User: How does this 65-residue minibinder sit on its target, a RelE/ParE family toxin from a type II toxin-antitoxin system of Caulobacterales?

Target: MRAVEFSEKARRDLSRLQAWLAPMAPAAAERAVQTLIAAARSLADFPERGSHIRANLRELIVPFGSAGYVIHYEVRPRRILIARIYHGLEDR

Starting design: MTFKEARKEVFKLVEEAKKSGKPITENMVRAAFIAEQVAGEGEEVKEKAAKELKKLIKKMKKELQ

Predicted structure:
């Protein structure tokens, strides 16, 4: 089973989303972050759940509201590397 | 402006941007995110969110001009 690692950019992506919401809704911000972390960690069990984009890059859609979230990740021999995390409306 | 009203306006403006082919800006993404995540919260949280959404709506309208 592969380890799940978050890139520096993916950690910044999570922090940005949290910062957008935490001043008014800290509990909701924490839940959003934990939902995304849980979705990312599920890829250790099913690394091919997301759609292939190119080379080793895959895209997992995490349903929420009308737009959802998007996780870009790479499947490597011993790990899943979470490359970026976007809101579904973001241009990626 | 109430949270319910602000949420409705946010999604209306996002749809207008999509239909007119204009960029989805960071203000639009942030507004949609807040509107989506706060919908299940209590009234105090919704009041705080409505104030922030009102500011973002002004910016979004300017971006759509």
């Amino acid at each position: 089973m592969r380890a799940v690692e978050f890139s520096e950019k993916a950690r910044r992506d999570l922090s940005r989303l949290q910062a957008w919401l935490a001043p008014m809704a800290p509990a909701a911000a924490e839940r959003a972050v934990q939902t995304l972390i849980a979705a990312a960690r599920s890829l250790a069990d099913f690394p091919e759940r997301g759609s292939h984009i190119r080379a080793n890059l895959r895209e997992l859609i995490v349903p929420f509201g009308s737009a959802g979230y998007v996780i870009h990740y790479e499947v490597r021999p011993r790990r899943i590397l979470i490359a970026r995390i976007y809101h579904g409306l973001e241009d990626r | 402006m109430t949270f319910k009203e602000a949420r409705k306006e946010v999604f209306k403006l996002v749809e207008e941007a999509k239909k007119s082919g204009k960029p989805i800006t960071e203000n639009m993404v942030r507004a949609a995110f807040i509107a989506e995540q706060v919908a299940g919260e209590g009234e105090e949280v919704k009041e705080k969110a409505a104030k922030e959404l009102k500011k973002l709506i002004k910016k979004m309208k300017k971006e759509l001009q």

Advisor: All structures and binding effects here are computed, and none is measured. The binder's second helix supplies most of the interface: E26, V29, R30 and F33 gather around target W20, E36 hydrogen-bonds to target H87, and Q37 to target Y69. Binder I34 joins K48 and E52 of the third helix against target M24, with V45 on target A25. Binder E41 forms a salt bridge with target R31, while V14 and I24 cover target L89.

User: What does the first step, R30A/F33W, do?

Advisor: R30A/F33W is predicted to weaken binding. A30 still touches target W20, and W33 keeps the phenylalanine's partners while adding a hydrogen bond to the backbone of target L17. Binder V29, however, loses target L89. The larger ring may shift the helix, though neither replacement is tested alone.

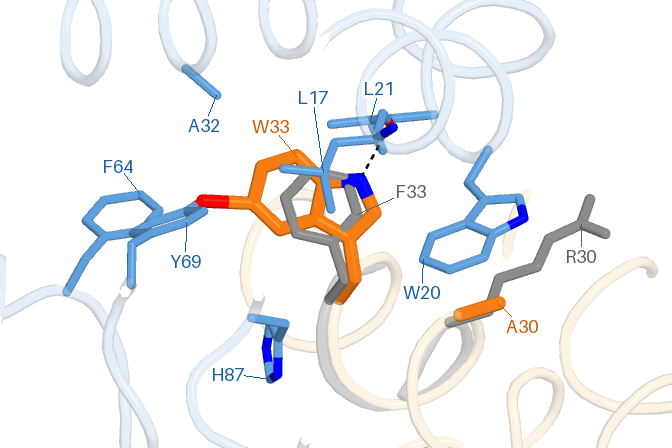
R30A/F33W near target L17, W20 and Y69, with old side chains gray, new ones orange and target residues blue. Here and below, any dashes link polar atoms that lie close in one sampled model; the discussion ignores those that don't recur across predictions.

User: And V45L, in the third helix?

Advisor: Computed binding goes down sharply with V45L. Valine rests on target A25, whereas leucine only grazes target M24. Although binder K48 gains a hydrogen bond to the backbone of target P23, the compact valine seems to fit better.

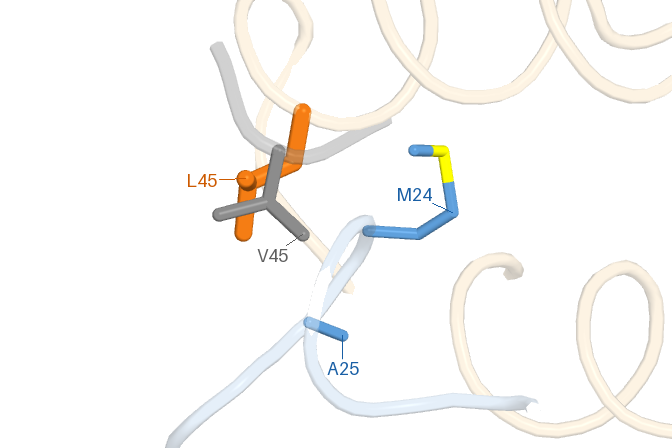
V45L beside target M24 and A25.

User: What about R30K/I34P?

Advisor: R30K/I34P is predicted to weaken binding greatly. K30 stays on target W20 and P34 touches target L21 as well as M24, but binder V45 loses target A25. Proline lacks the backbone hydrogen that a helix relies on, so it may distort the second helix.

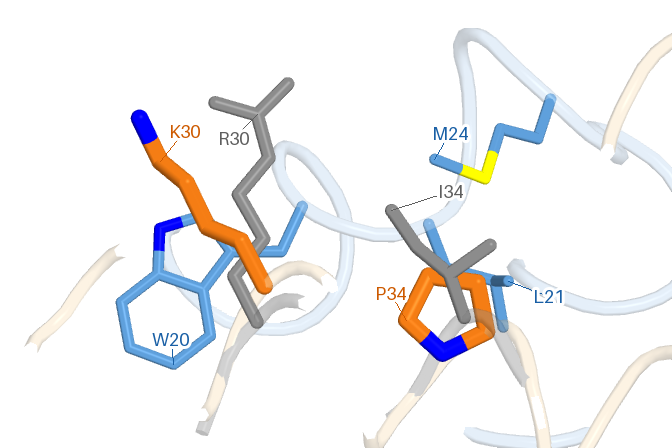
R30K/I34P with target W20, L21 and M24.

User: How does E41D/V45W fare?

Advisor: With E41D/V45W, computed binding goes down. The shorter acid in the loop keeps the salt bridge to target R31. W45 trades target A25 for M24 and P26, and binder I24 loses target L89, suggesting that bulk here displaces the binder.

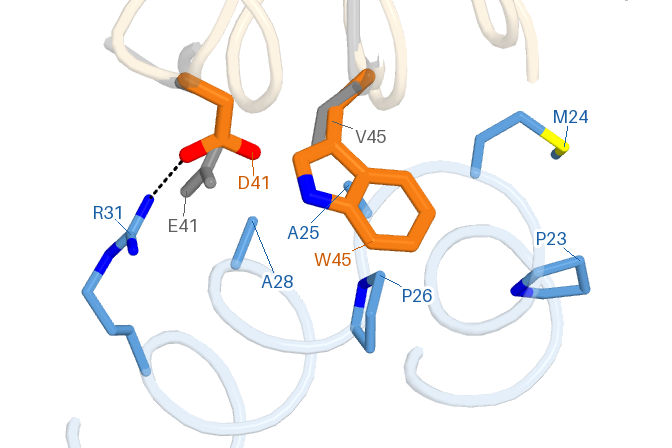
E41D/V45W among target M24, A25, P26 and R31.

User: What happens with E26Q/Q37H?

Advisor: E26Q/Q37H leaves computed binding about the same. Q26 adds hydrogen bonds to target R16 and E90, while H37 preserves the bond to target Y69 and reaches target A32. The added contacts bring no clear gain, so the starting design remains the current lead.

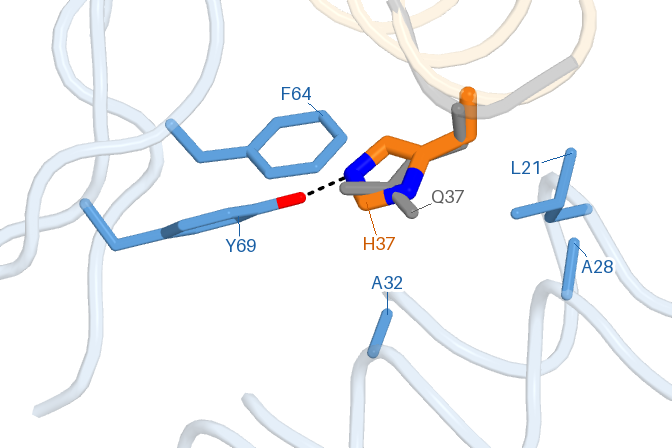
Q37H near target L21, A32, F64 and Y69.

User: And Q37F/E41Y?

Advisor: Q37F/E41Y sends computed binding far down. F37 lies against target L21, A32 and F64 but cannot hydrogen-bond to target Y69. Y41 exchanges the salt bridge with target R31 for a hydrogen bond, and binder V45 leaves target A25. Either polar loss could matter.

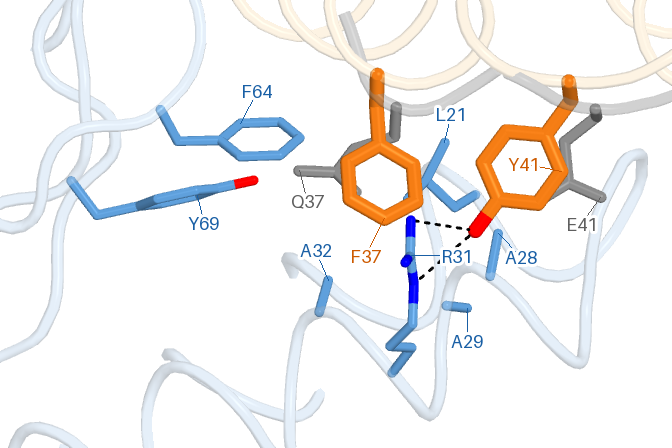
Q37F/E41Y with target A28, R31, F64 and Y69.

User: What does V29L/Q37A do?

Advisor: V29L/Q37A is predicted to weaken binding. L29 has the same partners as valine, while A37 gives up the hydrogen bond to target Y69. That is a plausible cause, although binder I24 also loses target L89 and binder F33 loses target H87.

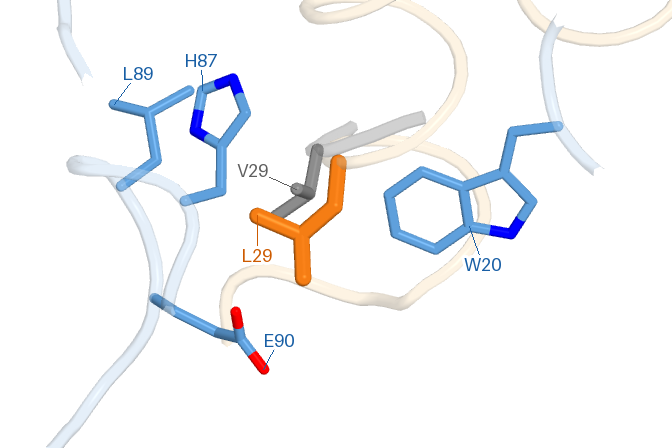
V29L among target W20, H87, L89 and E90.

User: What about F33T?

Advisor: F33T is predicted to strengthen binding, and it becomes the current lead. Threonine keeps target W20 and L21, gives up target L17, A32 and H87, and hydrogen-bonds to target Y69. Binder E26 gains a salt bridge with target R16, and binder E36 bonds to the backbone of target A67. Removing the ring may let the helix settle so that its polar neighbours find partners.

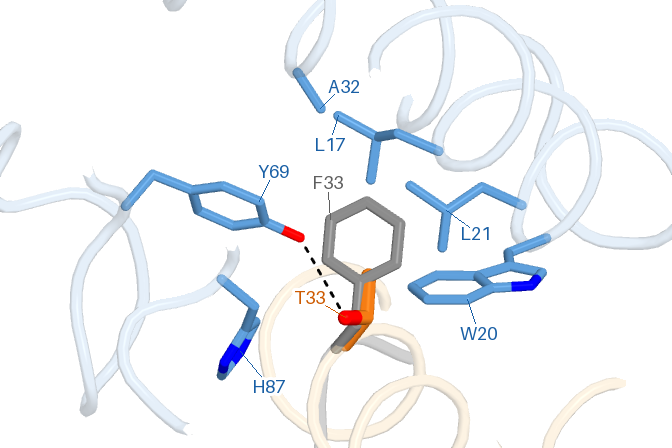
F33T facing target W20, L21, Y69 and H87.

User: How does R30K/A32S compare with that?

Advisor: Computed binding goes up with R30K/A32S, and both replacements are carried forward. Lysine lies on target W20 as arginine does, and serine, like alanine, only brushes target H87 and L89. The contacts do not explain the gain.

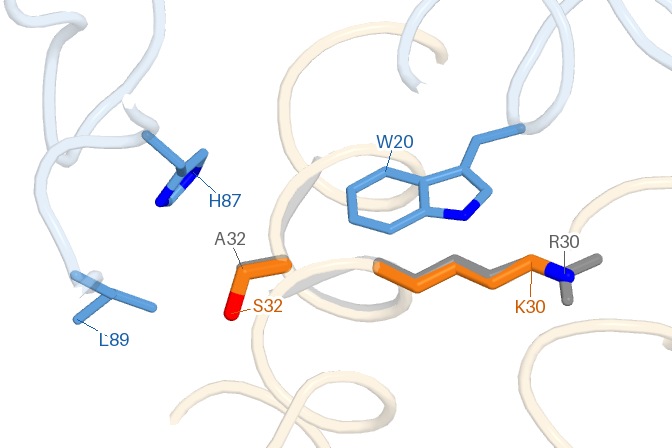
R30K/A32S beside target W20, H87 and L89.

User: And Q37W/E52F?

Advisor: Q37W/E52F is predicted to strengthen binding, so both join the current lead. W37 retains glutamine's hydrogen bonds to target Y69 and the R31 backbone, and extends its packing from target L21 and F64 to R31, A32, T35 and Y69. Tryptophan offers both a broad nonpolar face and a hydrogen-bond donor, which probably suits this pocket. F52 adds target P23 to M24, however, so the credit cannot be assigned to either alone.

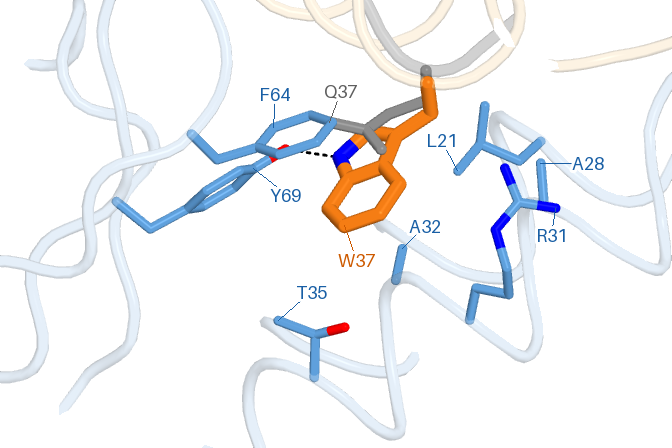
Q37W among target L21, R31, T35, F64 and Y69.

User: What does S32D change?

Advisor: Computed binding is essentially unchanged by S32D, which is not kept. D32 gains a hydrogen bond to target H87, while binder E36 loses its own and bonds to the backbone of target S66. The histidine appears simply to swap partners.

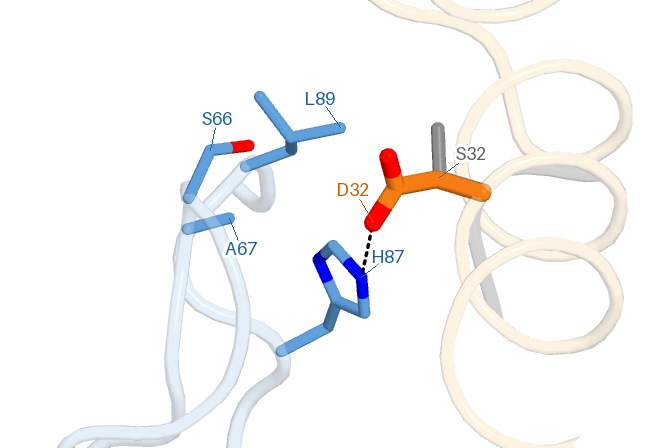
S32D with target S66, A67, H87 and L89.

User: How about I34A?

Advisor: I34A lowers computed binding. Isoleucine sits against target M24, which alanine hardly reaches, so lost nonpolar packing is a likely cause. Binder E26 also loses its salt bridge to target R16, and binder F52 comes off target P23.

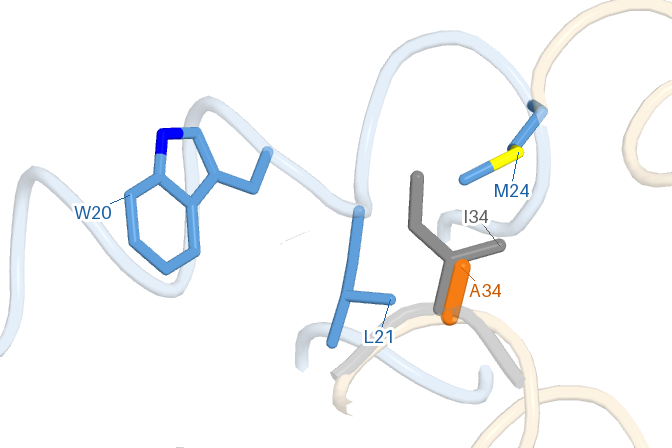
I34A near target W20, L21 and M24.

User: What comes of the step F11K/A49V?

Advisor: F11K/A49V is predicted to weaken binding substantially. Position 11, in the first helix, only skims target S66 either way. V49 now presses on target M24, while binder I34 loses that contact and binder T33 loses target L21. Valine may crowd the site, or losing phenylalanine may unsettle the binder's fold.

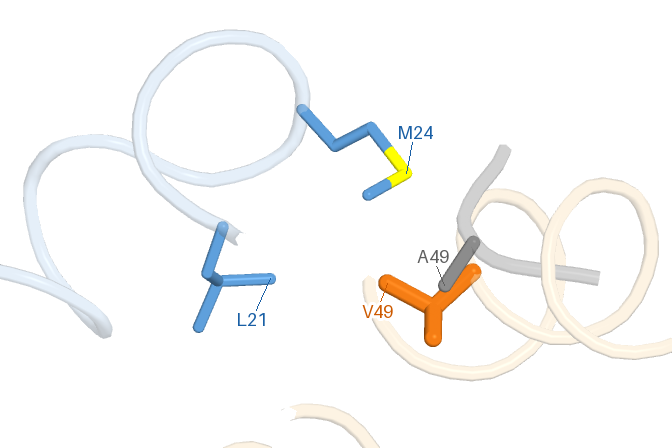
A49V beside target L21 and M24.

User: And K18V/T33L?

Advisor: Computed binding falls steeply with K18V/T33L. V18 loses lysine's faint contact with target L89. L33 adds target L17, but binder E26 loses its salt bridge to target R16 and binder E36 its bond to target S66. This fits a preference for a small residue at 33, though K18V may contribute.

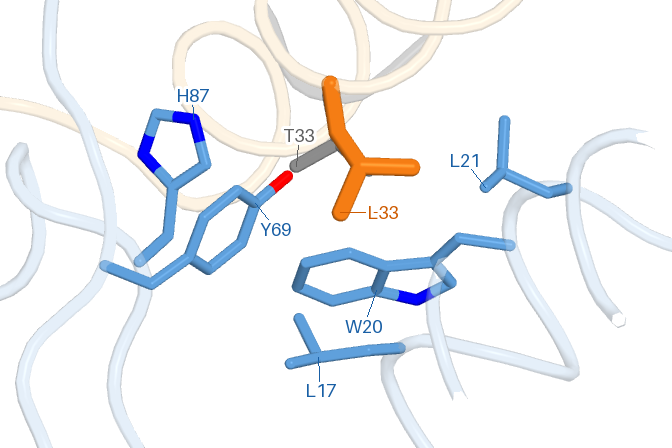
T33L facing target L17, W20 and L21.

User: What does E26F/I34T do?

Advisor: E26F/I34T brings a large drop in computed binding. Glutamate pairs with target R16 and lies on target W20, whereas F26 finds no lasting partner. T34 still touches target M24, but with less nonpolar surface. Both replacements could be costly.

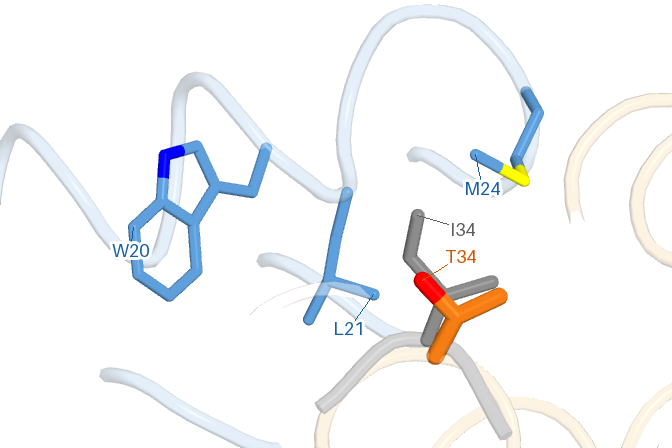
I34T with target W20, L21 and M24.

User: What about A49R/F52R?

Advisor: A49R/F52R is predicted to weaken binding severely. The binder cannot be placed reliably, so its new contacts are unknown. In the current lead, F52 covers target P23 and M24 with binder A49 close by, and charged arginines probably suit that nonpolar patch poorly.

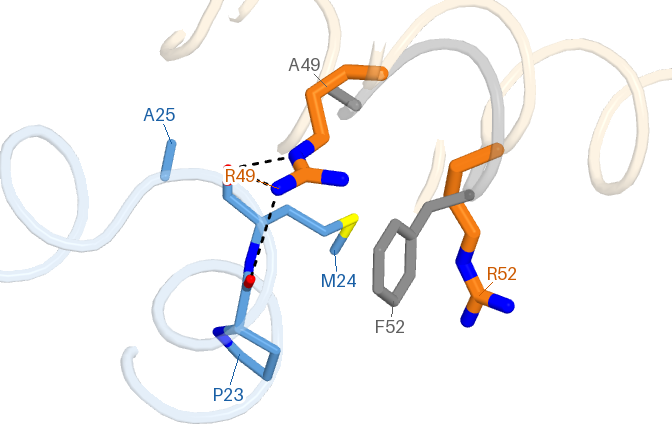
A49R/F52R with target P23, M24 and A25.

User: How does E36L fare?

Advisor: Computed binding goes down with E36L. Glutamate lies along target F64 and G65 and hydrogen-bonds to target S66 and H87. Leucine keeps only target F64, suggesting that this spot needs a hydrogen-bond acceptor.

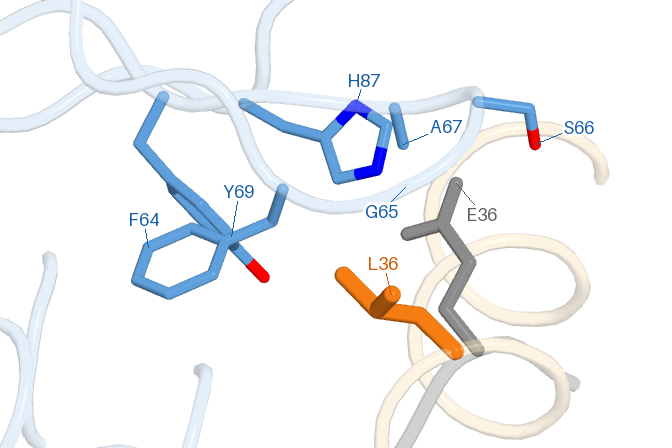
E36L near target F64, G65, S66 and H87.

User: And V14F, in the first helix?

Advisor: V14F is predicted to weaken binding greatly. Both side chains touch target L89, but with phenylalanine present, binder I24 no longer does. The ring may crowd its neighbours, and a new hydrogen bond from binder S32 to target H87 does not compensate.

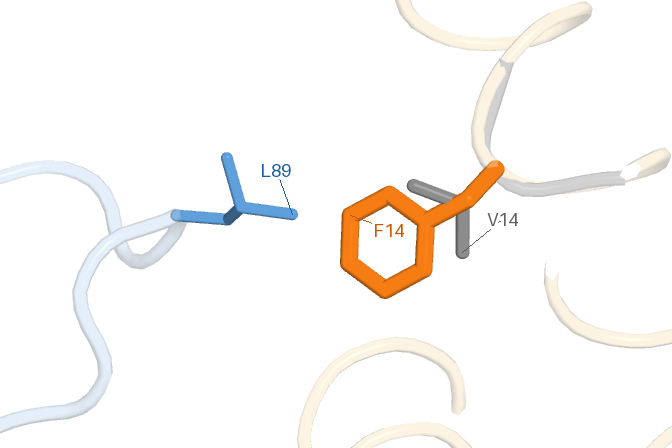
V14F beside target L89.

User: What happens with F11R/W37A?

Advisor: F11R/W37A takes computed binding sharply down. R11 loses a marginal contact with target S66. A37 keeps target L21 and F64 but sheds tryptophan's other packing and its hydrogen bonds. The emptied pocket is the likelier cause, though this step does not isolate it.

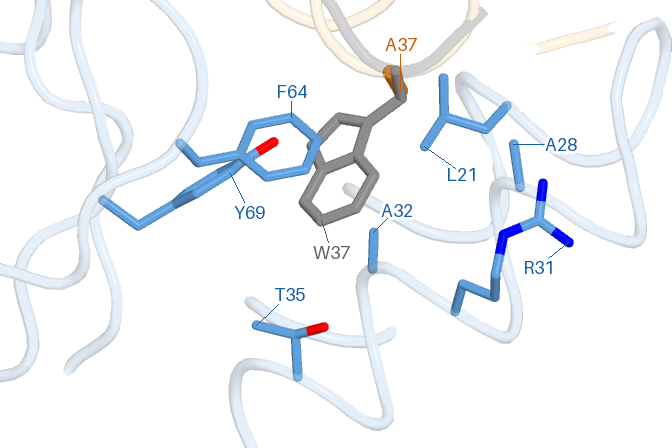
W37A among target L21, R31, T35, F64 and Y69.

User: Which design comes out best, and what does this target want from a binder?

Advisor: The best design carries R30K/A32S/F33T/Q37W/E52F. Its predicted binding is far stronger than the starting design's, and its interface is modelled with confidence.

Final design: MTFKEARKEVFKLVEEAKKSGKPITENMVKASTIAEWVAGEGEEVKEKAAKFLKKLIKKMKKELQ

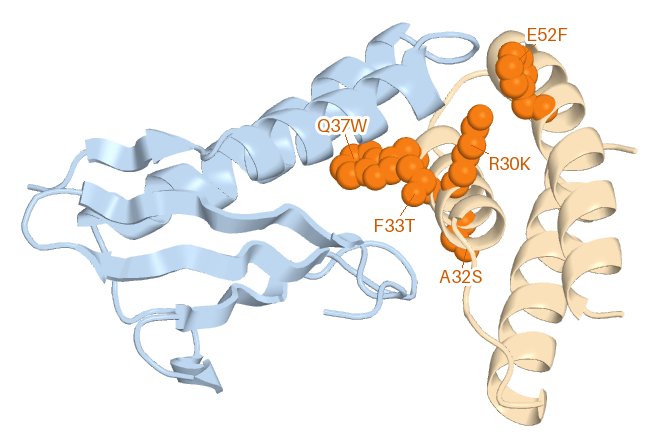
The final complex, with the target pale blue, the binder pale orange and side chains that differ from the start as orange spheres.

The predictions favor an interface carried by the binder's second helix. At 33 they prefer a small side chain, threonine, against target W20 and L21, even though larger ones touch more of the target. At 37 they favor bulk combined with a hydrogen bond to target Y69, as tryptophan provides. Every step that loses this bond lowers computed binding, though each includes a second replacement. Glutamates supply the surrounding polar links: binder E26 to target R16, binder E36 to target S66 and H87, and binder E41 to target R31.

On either side, the predictions favor nonpolar residues of fitting size. Binder I34, V45 and F52 cover the target's P23 to A25 loop, while binder V14 and I24 share target L89. The replacements to avoid are larger side chains at binder positions 14 and 45, alanine at 34 and leucine at 36. With less certainty, because they come from paired replacements, the same goes for proline in the second helix and for arginines facing target M24.